# Substitutions in a nanobody designed against a DUF2325 domain-containing protein

The target was a DUF2325 domain-containing protein from Bacillota.

Target sequence: MSVVIVGGHDRMVARYKKICKSYKCKVKVFTQMRADFNKQIGSPDVLVLFTSTVSHKMVRCALDEVDSDRTDIVRCHTSSGTALTEILEECCCKCSKCGGKCDGESA

Starting nanobody (numbered sequentially, not by an antibody scheme): QVQLQESGGGLVQPGGSLRLSCAASGFTFSNHNMYWVRQAPEKGLEWVSTIIAGSGDTYYKDSVKGRFTVSRDNAKNTLYLQMNSLKPEDAAQYYCARGMLYNEGGGYRGQGTQVTVSS

All structures and binding outcomes below were predicted computationally, and none was measured.

## Trial 1

With the binder carrying p.Asn31Gln + p.Asn33Tyr, predicted affinity fell sharply. In CDR1 of the starting design, Asn31 lay against target Arg70 and Asn33 hydrogen-bonded to target Asp72. A bulky ring may have fitted poorly at this polar contact, but the variant could not be placed reliably, and neither substitution was tested alone. The starting design remained the template.

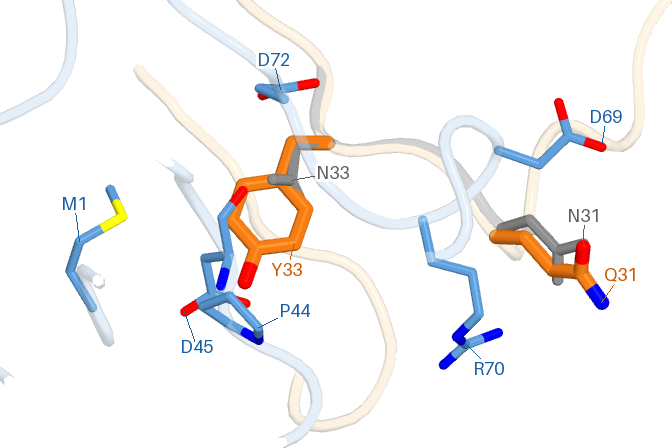
Binder p.Asn31Gln + p.Asn33Tyr overlaid on the template pose near target Asp45, Arg70 and Asp72, with old side chains gray, new ones orange and target residues blue. In every panel, a dashed line is a polar contact in that particular model; the text follows the consensus of the predictions, so the two can differ.

## Trial 2

Introduced into the template, p.Asp57Leu + p.Gly105Ile was a setback for predicted binding. Asp57 in CDR2 had made no consistent target contact, and Gly105 in CDR3 had only grazed target Ile73. These sparse contacts did not explain the decline, and no dependable model of the new complex emerged.

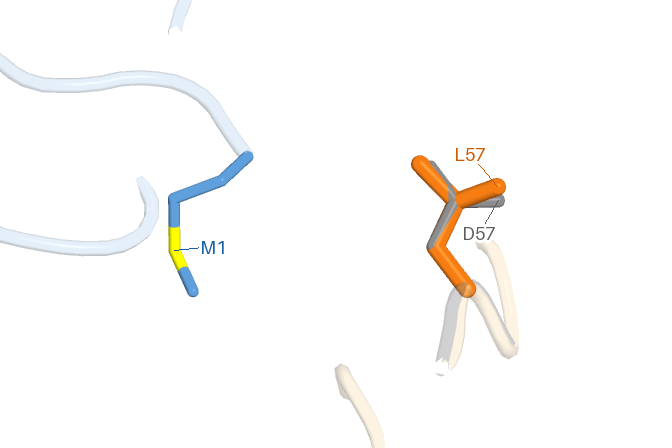
Binder p.Asp57Leu overlaid on the template pose, with target Met1.

## Trial 3

Against the target, the p.Asn33Arg + p.Tyr102Phe variant was predicted to bind worse than the template. It replaced Asn33, a hydrogen-bond partner of target Asp72, and removed the hydroxyl from a CDR3 ring that had rested on target Val74, Glu86, Ile87 and Glu90. Arginine can pair with aspartate, but the binding mode was too uncertain to show such a pair.

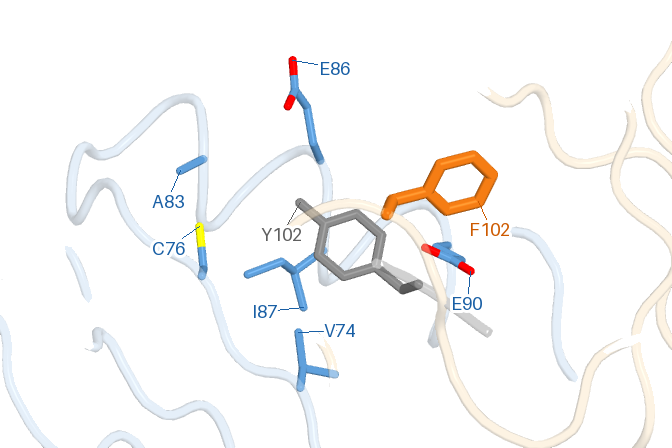
Binder p.Tyr102Phe with target Val74, Glu86, Ile87 and Glu90.

## Trial 4

In a word, the binding prediction for p.Ile52Arg + p.Met100Pro was worse. Ile52 in CDR2 had touched target Met1, while Met100 in CDR3 had covered a largely hydrophobic target patch of Val46, Val74, Ile87, Glu90 and Cys91. Proline has little reach and restricts the backbone, so it may have disrupted that packing, although the variant had no reliable pose and the two effects were inseparable.

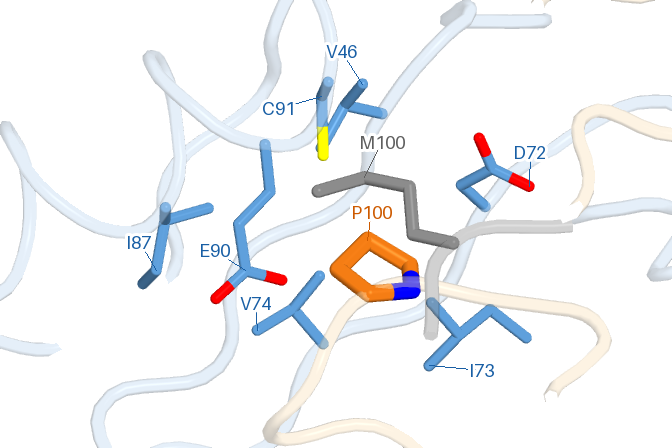
Binder p.Met100Pro with target Val46, Val74, Ile87 and Cys91.

## Trial 5

The p.Tyr102Arg variant was predicted to be a stronger binder than the template. The CDR3 arginine kept the tyrosine's contacts with target Val74, Ile87 and Glu90, gave up Glu86 and formed a salt bridge with Glu90. Its long stem and positive tip probably suited this partly hydrophobic, partly acidic surface.

The binder also shifted. Its Asn33 switched from target Asp72 to Asp45, and its Met100 exchanged contact with target Ile87 and Glu90 for packing and a backbone hydrogen bond with Asp72. This variant became the template.

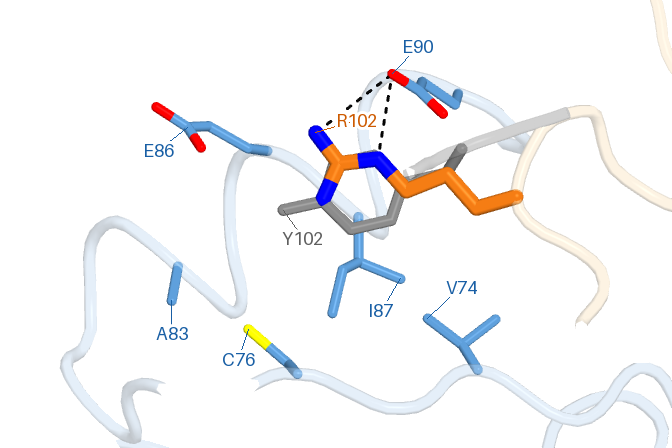
Binder p.Tyr102Arg with target Val74, Glu86, Ile87 and Glu90.

## Trial 6

Within the binder, p.His32Asn + p.Arg98Asn greatly decreased computed affinity. His32 in CDR1 had leaned on target Asp69 and hydrogen-bonded to its backbone, whereas Arg98 in CDR3 had scarcely reached that residue. Shorter side chains and less positive charge may have served this target loop poorly, but the variant's position was unresolved.

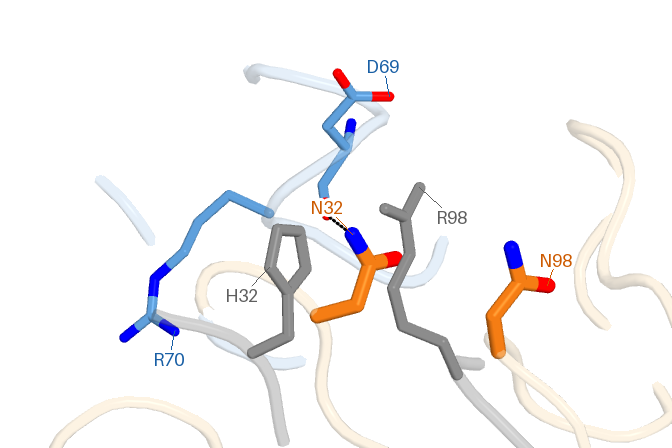
Binder p.His32Asn + p.Arg98Asn with target Asp69 and Arg70.

## Trial 7

When the binder carried p.Asn31Asp + p.His32Leu, its expected affinity dropped steeply. Binder Asn31 had only brushed target Arg70. Leucine could not reproduce a histidine side-chain hydrogen bond to the backbone of target Asp69, and the added negative charge near that aspartate may also have hurt. No trustworthy pose was available to distinguish these explanations.

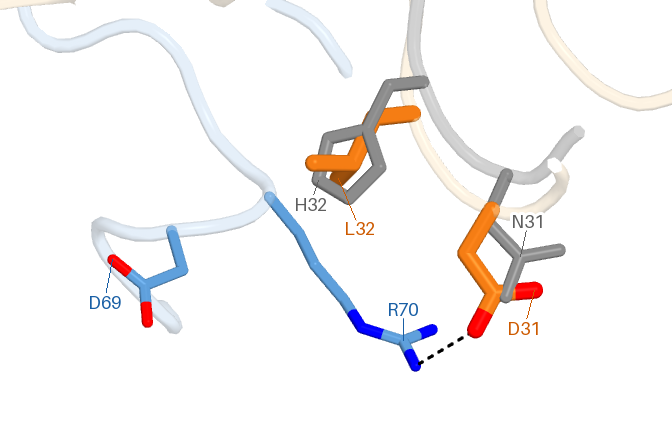
Binder p.Asn31Asp + p.His32Leu with target Asp69 and Arg70.

## Trial 8

Introduced together, p.His32Arg + p.Asp57Ser + p.Met100Ile was roughly neutral for predicted binding. In a shifted pose, binder Arg32 formed a salt bridge with target Asp72, lay along Asp69 and Arg70, and bonded to the backbone of Ser68 in place of Asp69. Binder Ser57 just reached target Glu105, and binder Ile100 met target Val74, Glu90 and Cys91 but lacked the methionine's contacts with Val46 and Asp72.

Binder Tyr59, Arg102 and Asn103 lost interactions with target Cys92, Val74 and Asp72, respectively. Gains and losses may have cancelled, and the template was retained.

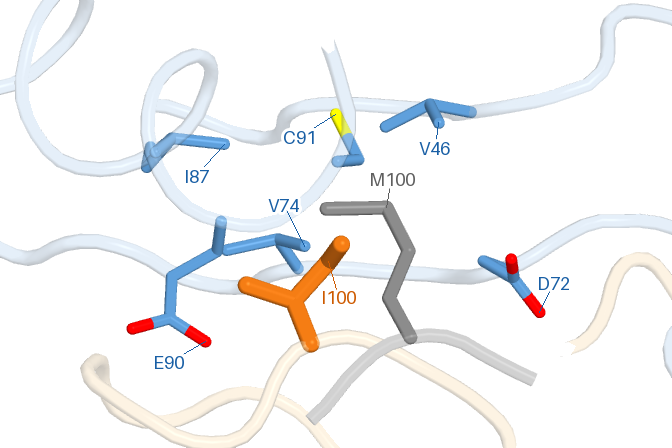
Binder p.Met100Ile with target Val46, Asp72, Val74, Glu90 and Cys91.

## Trial 9

Toward the target, the p.His32Phe + p.Asn33Asp variant was modelled as a far worse binder than the template. It found no well-defined pose. Phenylalanine lacked a polar group for the backbone of target Asp69, and the new aspartate may have been repelled by target Asp45, to which binder Asn33 had hydrogen-bonded.

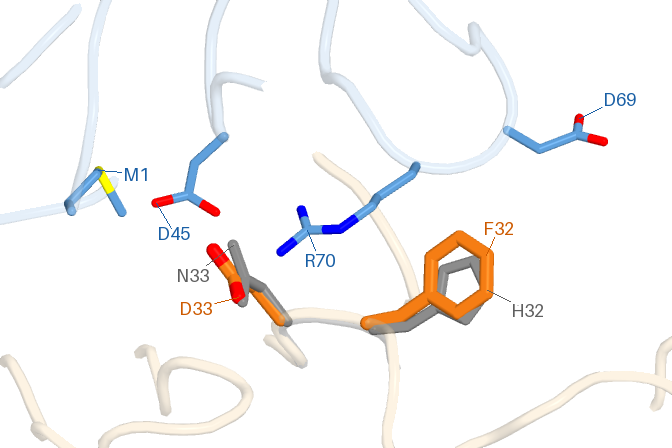
Binder p.His32Phe + p.Asn33Asp overlaid on the template pose, with target Asp45, Asp69 and Arg70.

## Trial 10

Put briefly, predicted binding with p.Asp57Ala + p.Met100Leu + p.Arg102Ala was much worse. Binder Ala102 could not keep the salt bridge to target Glu90 and offered little surface to Val74 and Ile87. That loss was a plausible cause, although binder Leu100 also changed the shape presented to target Val46, Val74 and Cys91. Binder Asp57 had lacked a steady partner, and the variant's placement was uncertain.

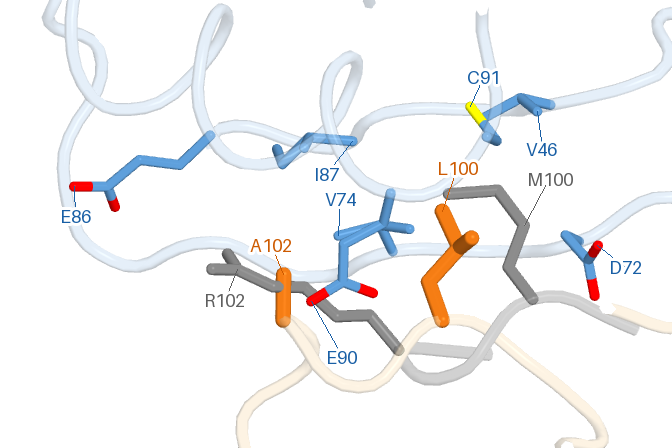
Binder p.Met100Leu + p.Arg102Ala with target Val46, Val74, Ile87, Glu90 and Cys91.

## Trial 11

The p.His32Arg + p.Ile52Arg + p.Arg102Lys variant was computed to bind more strongly than the template. Each new side chain formed a salt bridge: Arg32 with target Asp72, Arg52 with target Asp45 and Lys102 with target Glu86. Arg32 also bonded to the backbone of target Ser68, Arg52 stayed against target Met1, and the Lys102 backbone bonded to target Glu90.

As the pose moved, binder Asn33 returned to target Asp72, and binder Thr50 switched from the backbone of target Cys91 to that of Glu90. Charge complementarity probably helped, though no single substitution could be credited. All three were carried forward in the new template.

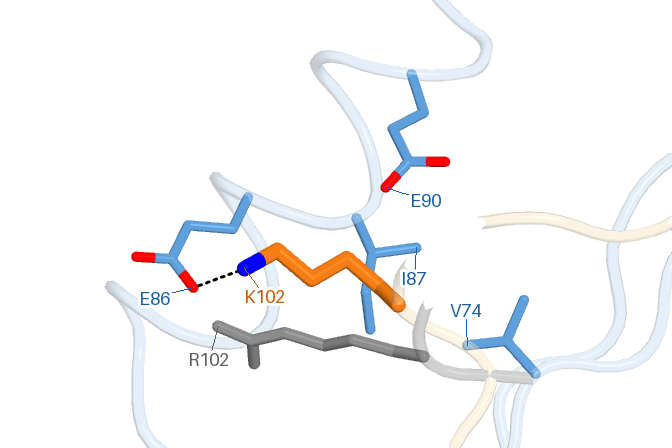
Binder p.Arg102Lys with target Glu86, Ile87 and Glu90, the earlier binder overlaid on the new pose.

## Trial 12

Within the binder, p.Tyr35His alone markedly decreased predicted affinity. Tyr35 in CDR1 had hydrogen-bonded to target Asp72. Histidine can also donate a hydrogen bond, but it is shorter and probably could not reach from the same backbone position. The variant yielded no reliable complex in which to check this.

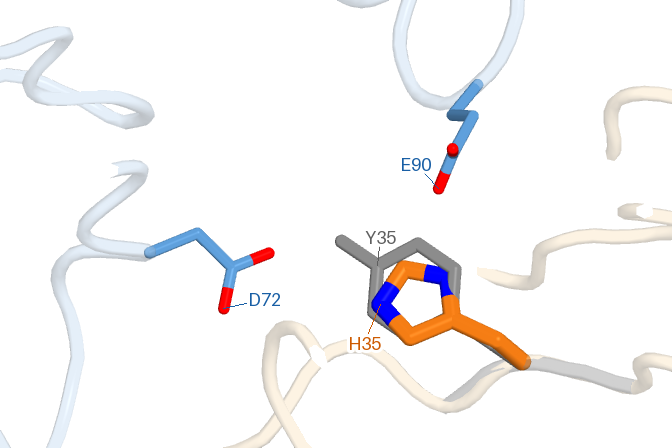
Binder p.Tyr35His overlaid on the template pose, with target Asp72 and Glu90.

## Trial 13

With p.Asn103Phe + p.Glu104Tyr in CDR3, modelled affinity fell. Binder Asn103 had hydrogen-bonded to the backbone of target Ile73 and Arg75, while binder Glu104 had paired backbone to backbone with target Arg75 and bonded to His77. The new Phe103 settled against target Val74, Glu86 and Ile87, but Tyr104 merely skimmed the target strand, and binder Lys102 lost its packing with target Glu86 and Ile87. Aromatic contact apparently did not compensate for the polar network.

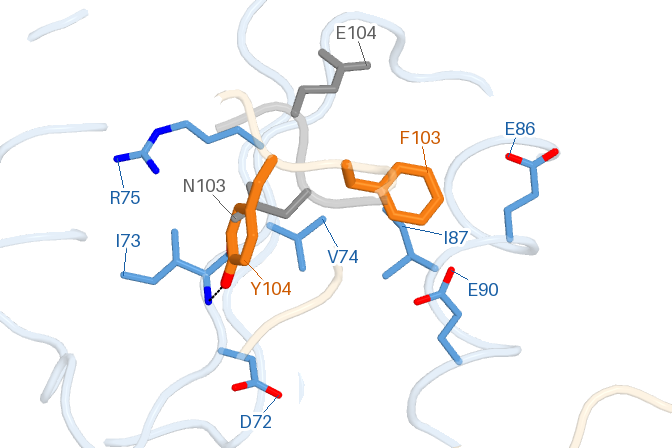
Binder p.Asn103Phe + p.Glu104Tyr with target Ile73, Val74, Arg75, Glu86 and Ile87.

## Trial 14

Introduced into the template, p.Asn31Phe + p.Tyr59Arg + p.Leu101Phe was a major setback for expected binding. Binder Asn31 had contacted target Arg70, Tyr59 in CDR2 had lain across target Cys91, Cys92 and Cys93, and the backbone of Leu101 in CDR3 had bonded to target Glu90. The cysteine-rich loop may have preferred a ring to a charge, but with all three CDRs altered and no secure pose, the cause remained open.

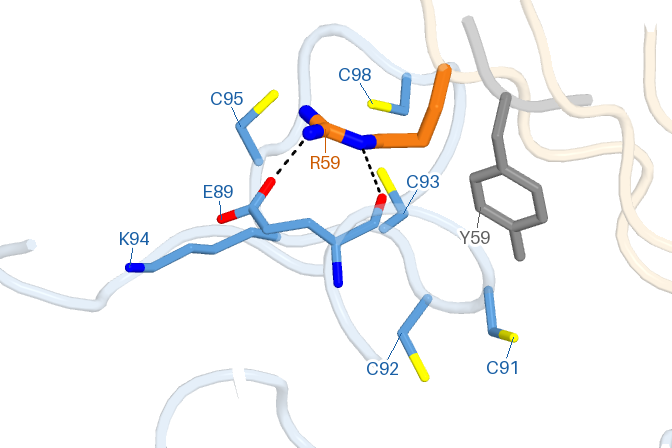
Binder p.Tyr59Arg with target Cys91, Cys92, Cys93 and Lys94.

## Trial 15

Against the target, the p.Met100Ile + p.Leu101Ile + p.Gly105Tyr variant was predicted to bind far worse than the template. In CDR3, Ile100 kept the methionine's partners, Ile101 kept the backbone bond to target Glu90 and added packing there, and Tyr105 hardly touched target Arg75. Binder Lys102 lost its packing with target Glu90, and binder Glu104 lost a hydrogen bond to target His77. These modest differences did not fully explain so large a decline.

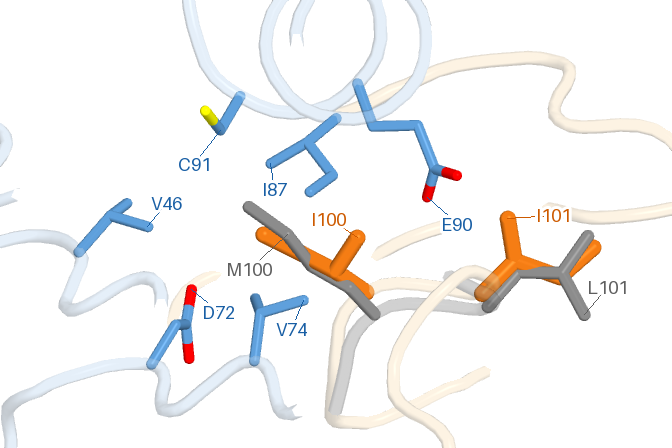
Binder p.Met100Ile + p.Leu101Ile with target Val46, Val74, Glu90 and Cys91.

## Trial 16

In short, computed binding with p.Tyr35Lys + p.Leu101Tyr was much worse. Binder Tyr35 had bonded to target Asp72, and binder Leu101 had engaged target Glu90 through its own backbone. The variant could not be positioned with confidence. Together with trial 12, this suggested that tyrosine's shape and reach mattered, although Tyr101 may have contributed.

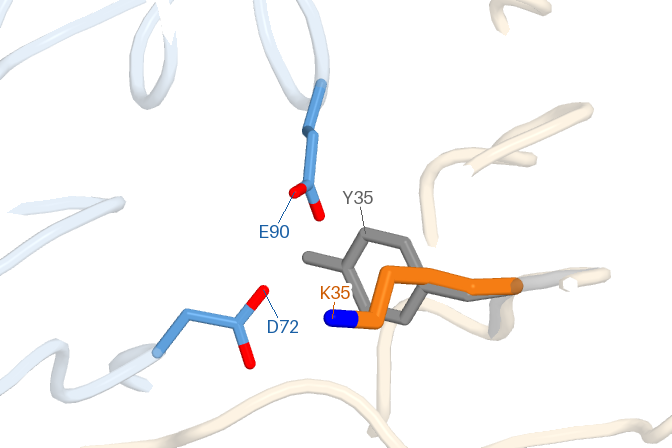
Binder p.Tyr35Lys overlaid on the template pose, with target Asp72 and Glu90.

## Trial 17

The p.Arg52Leu + p.Met100Ile variant was predicted to be a stronger binder than the template. Binder Leu52 gave up the salt bridge to target Asp45 but nestled against Met1 and Asp45, and binder Ile100 retained target Val46, Val74, Glu90 and Cys91. Binder Tyr35 and Trp47 gained contact with target Cys91 as binder Tyr59 lost it. Binder Asn33 moved from target Asp72 to Asp45, and binder Thr50 lost its bond to the target Glu90 backbone.

Closer packing may have outweighed the lost charge pair, though neither substitution was isolated. This variant became the template.

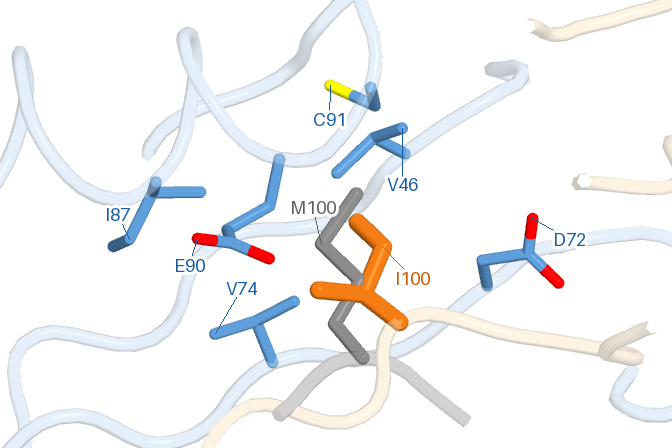
Binder p.Met100Ile with target Val46, Val74, Glu90 and Cys91.

## Trial 18

Within the binder, p.Arg32His + p.Asn33Pro + p.Glu104Asp strongly decreased modelled affinity. It removed the arginine that paired with target Asp72 and the asparagine that bonded to target Asp45. It also shortened the acidic side chain that had reached target His77. Any of these could have mattered, and no clear binding mode remained.

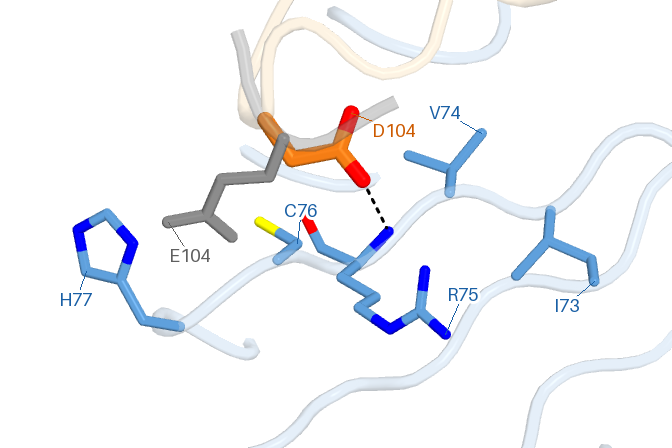
Binder p.Glu104Asp with target Arg75, Cys76 and His77.

## Trial 19

When the binder carried p.Tyr35Trp + p.Leu52Met + p.Tyr59Val, predicted affinity fell sharply. Binder Trp35 kept target Cys91 but lost the hydrogen bond to Asp72, and binder Met52 kept only target Met1. Binder Val59 reached only target Cys93, whereas tyrosine had also contacted Met1, Lys24 and Cys92 and bonded to the Met1 backbone.

Binder Ile100 lost target Val46, and binder Lys102 lost its salt bridge to target Glu86. New bonds from the CDR3 backbone to target Glu90 apparently did not make up the difference.

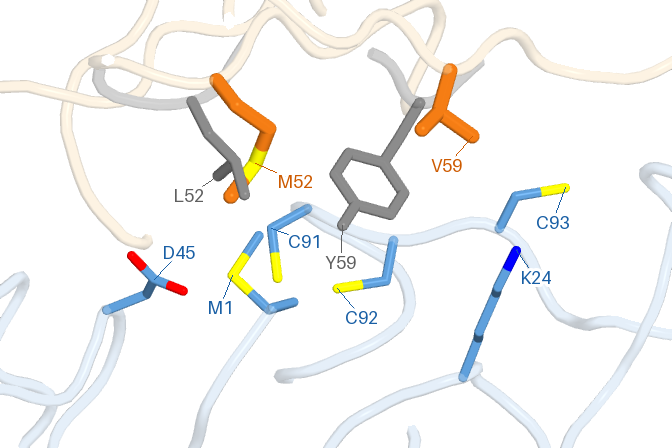
Binder p.Leu52Met + p.Tyr59Val with target Met1, Lys24, Asp45, Cys92 and Cys93.

## Final design and predicted preferences of the target

The best design came from trial 17 and differed from the start by p.His32Arg + p.Ile52Leu + p.Met100Ile + p.Tyr102Lys. It was predicted to bind far better than the starting nanobody, with moderate confidence in the modelled interface.

Final sequence: QVQLQESGGGLVQPGGSLRLSCAASGFTFSNRNMYWVRQAPEKGLEWVSTILAGSGDTYYKDSVKGRFTVSRDNAKNTLYLQMNSLKPEDAAQYYCARGILKNEGGGYRGQGTQVTVSS

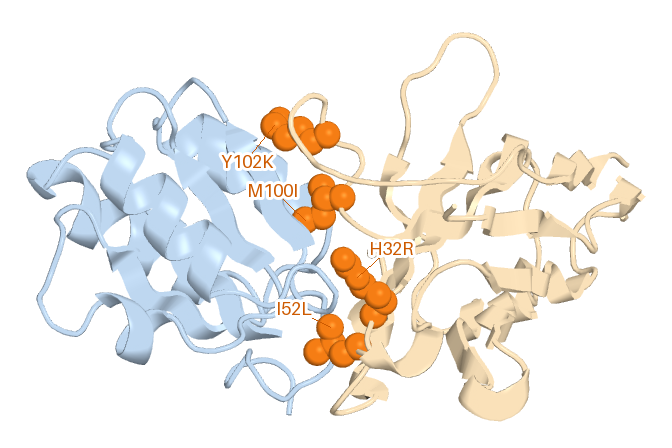
The final complex, with the target pale blue, the binder pale orange and side chains that differ from the start as orange spheres.

The predictions favored long, positive side chains at binder positions 32 and 102, facing target Asp72 and the helix bearing Glu86 and Glu90, respectively. Only arginine at 102 was shown to help on its own. The best design combined these charges with aliphatic residues: Leu52 against target Met1 and Asp45, and Ile100 against target Val46, Val74 and Cys91. Arginine at 52 and methionine at 100 were also accommodated.

The models further favored keeping binder Asn33 and Tyr35 as hydrogen-bond partners for target Asp45 and Asp72, and Tyr59 and framework Trp47 as aromatic surfaces for the target's cysteine-rich loop. Polar residues at 103 and 104 suited CDR3, where Glu104 and Gly106 ultimately paired with the backbone of target Arg75 and Ile73.

The predictions argued most directly against replacing binder Tyr35. On the weaker evidence of combined substitutions, they also disfavored hydrophobic residues at 32, replacements of Asn33 or Tyr59, proline at 100, alanine at 102, and aromatic bulk at 101 and 103 to 105.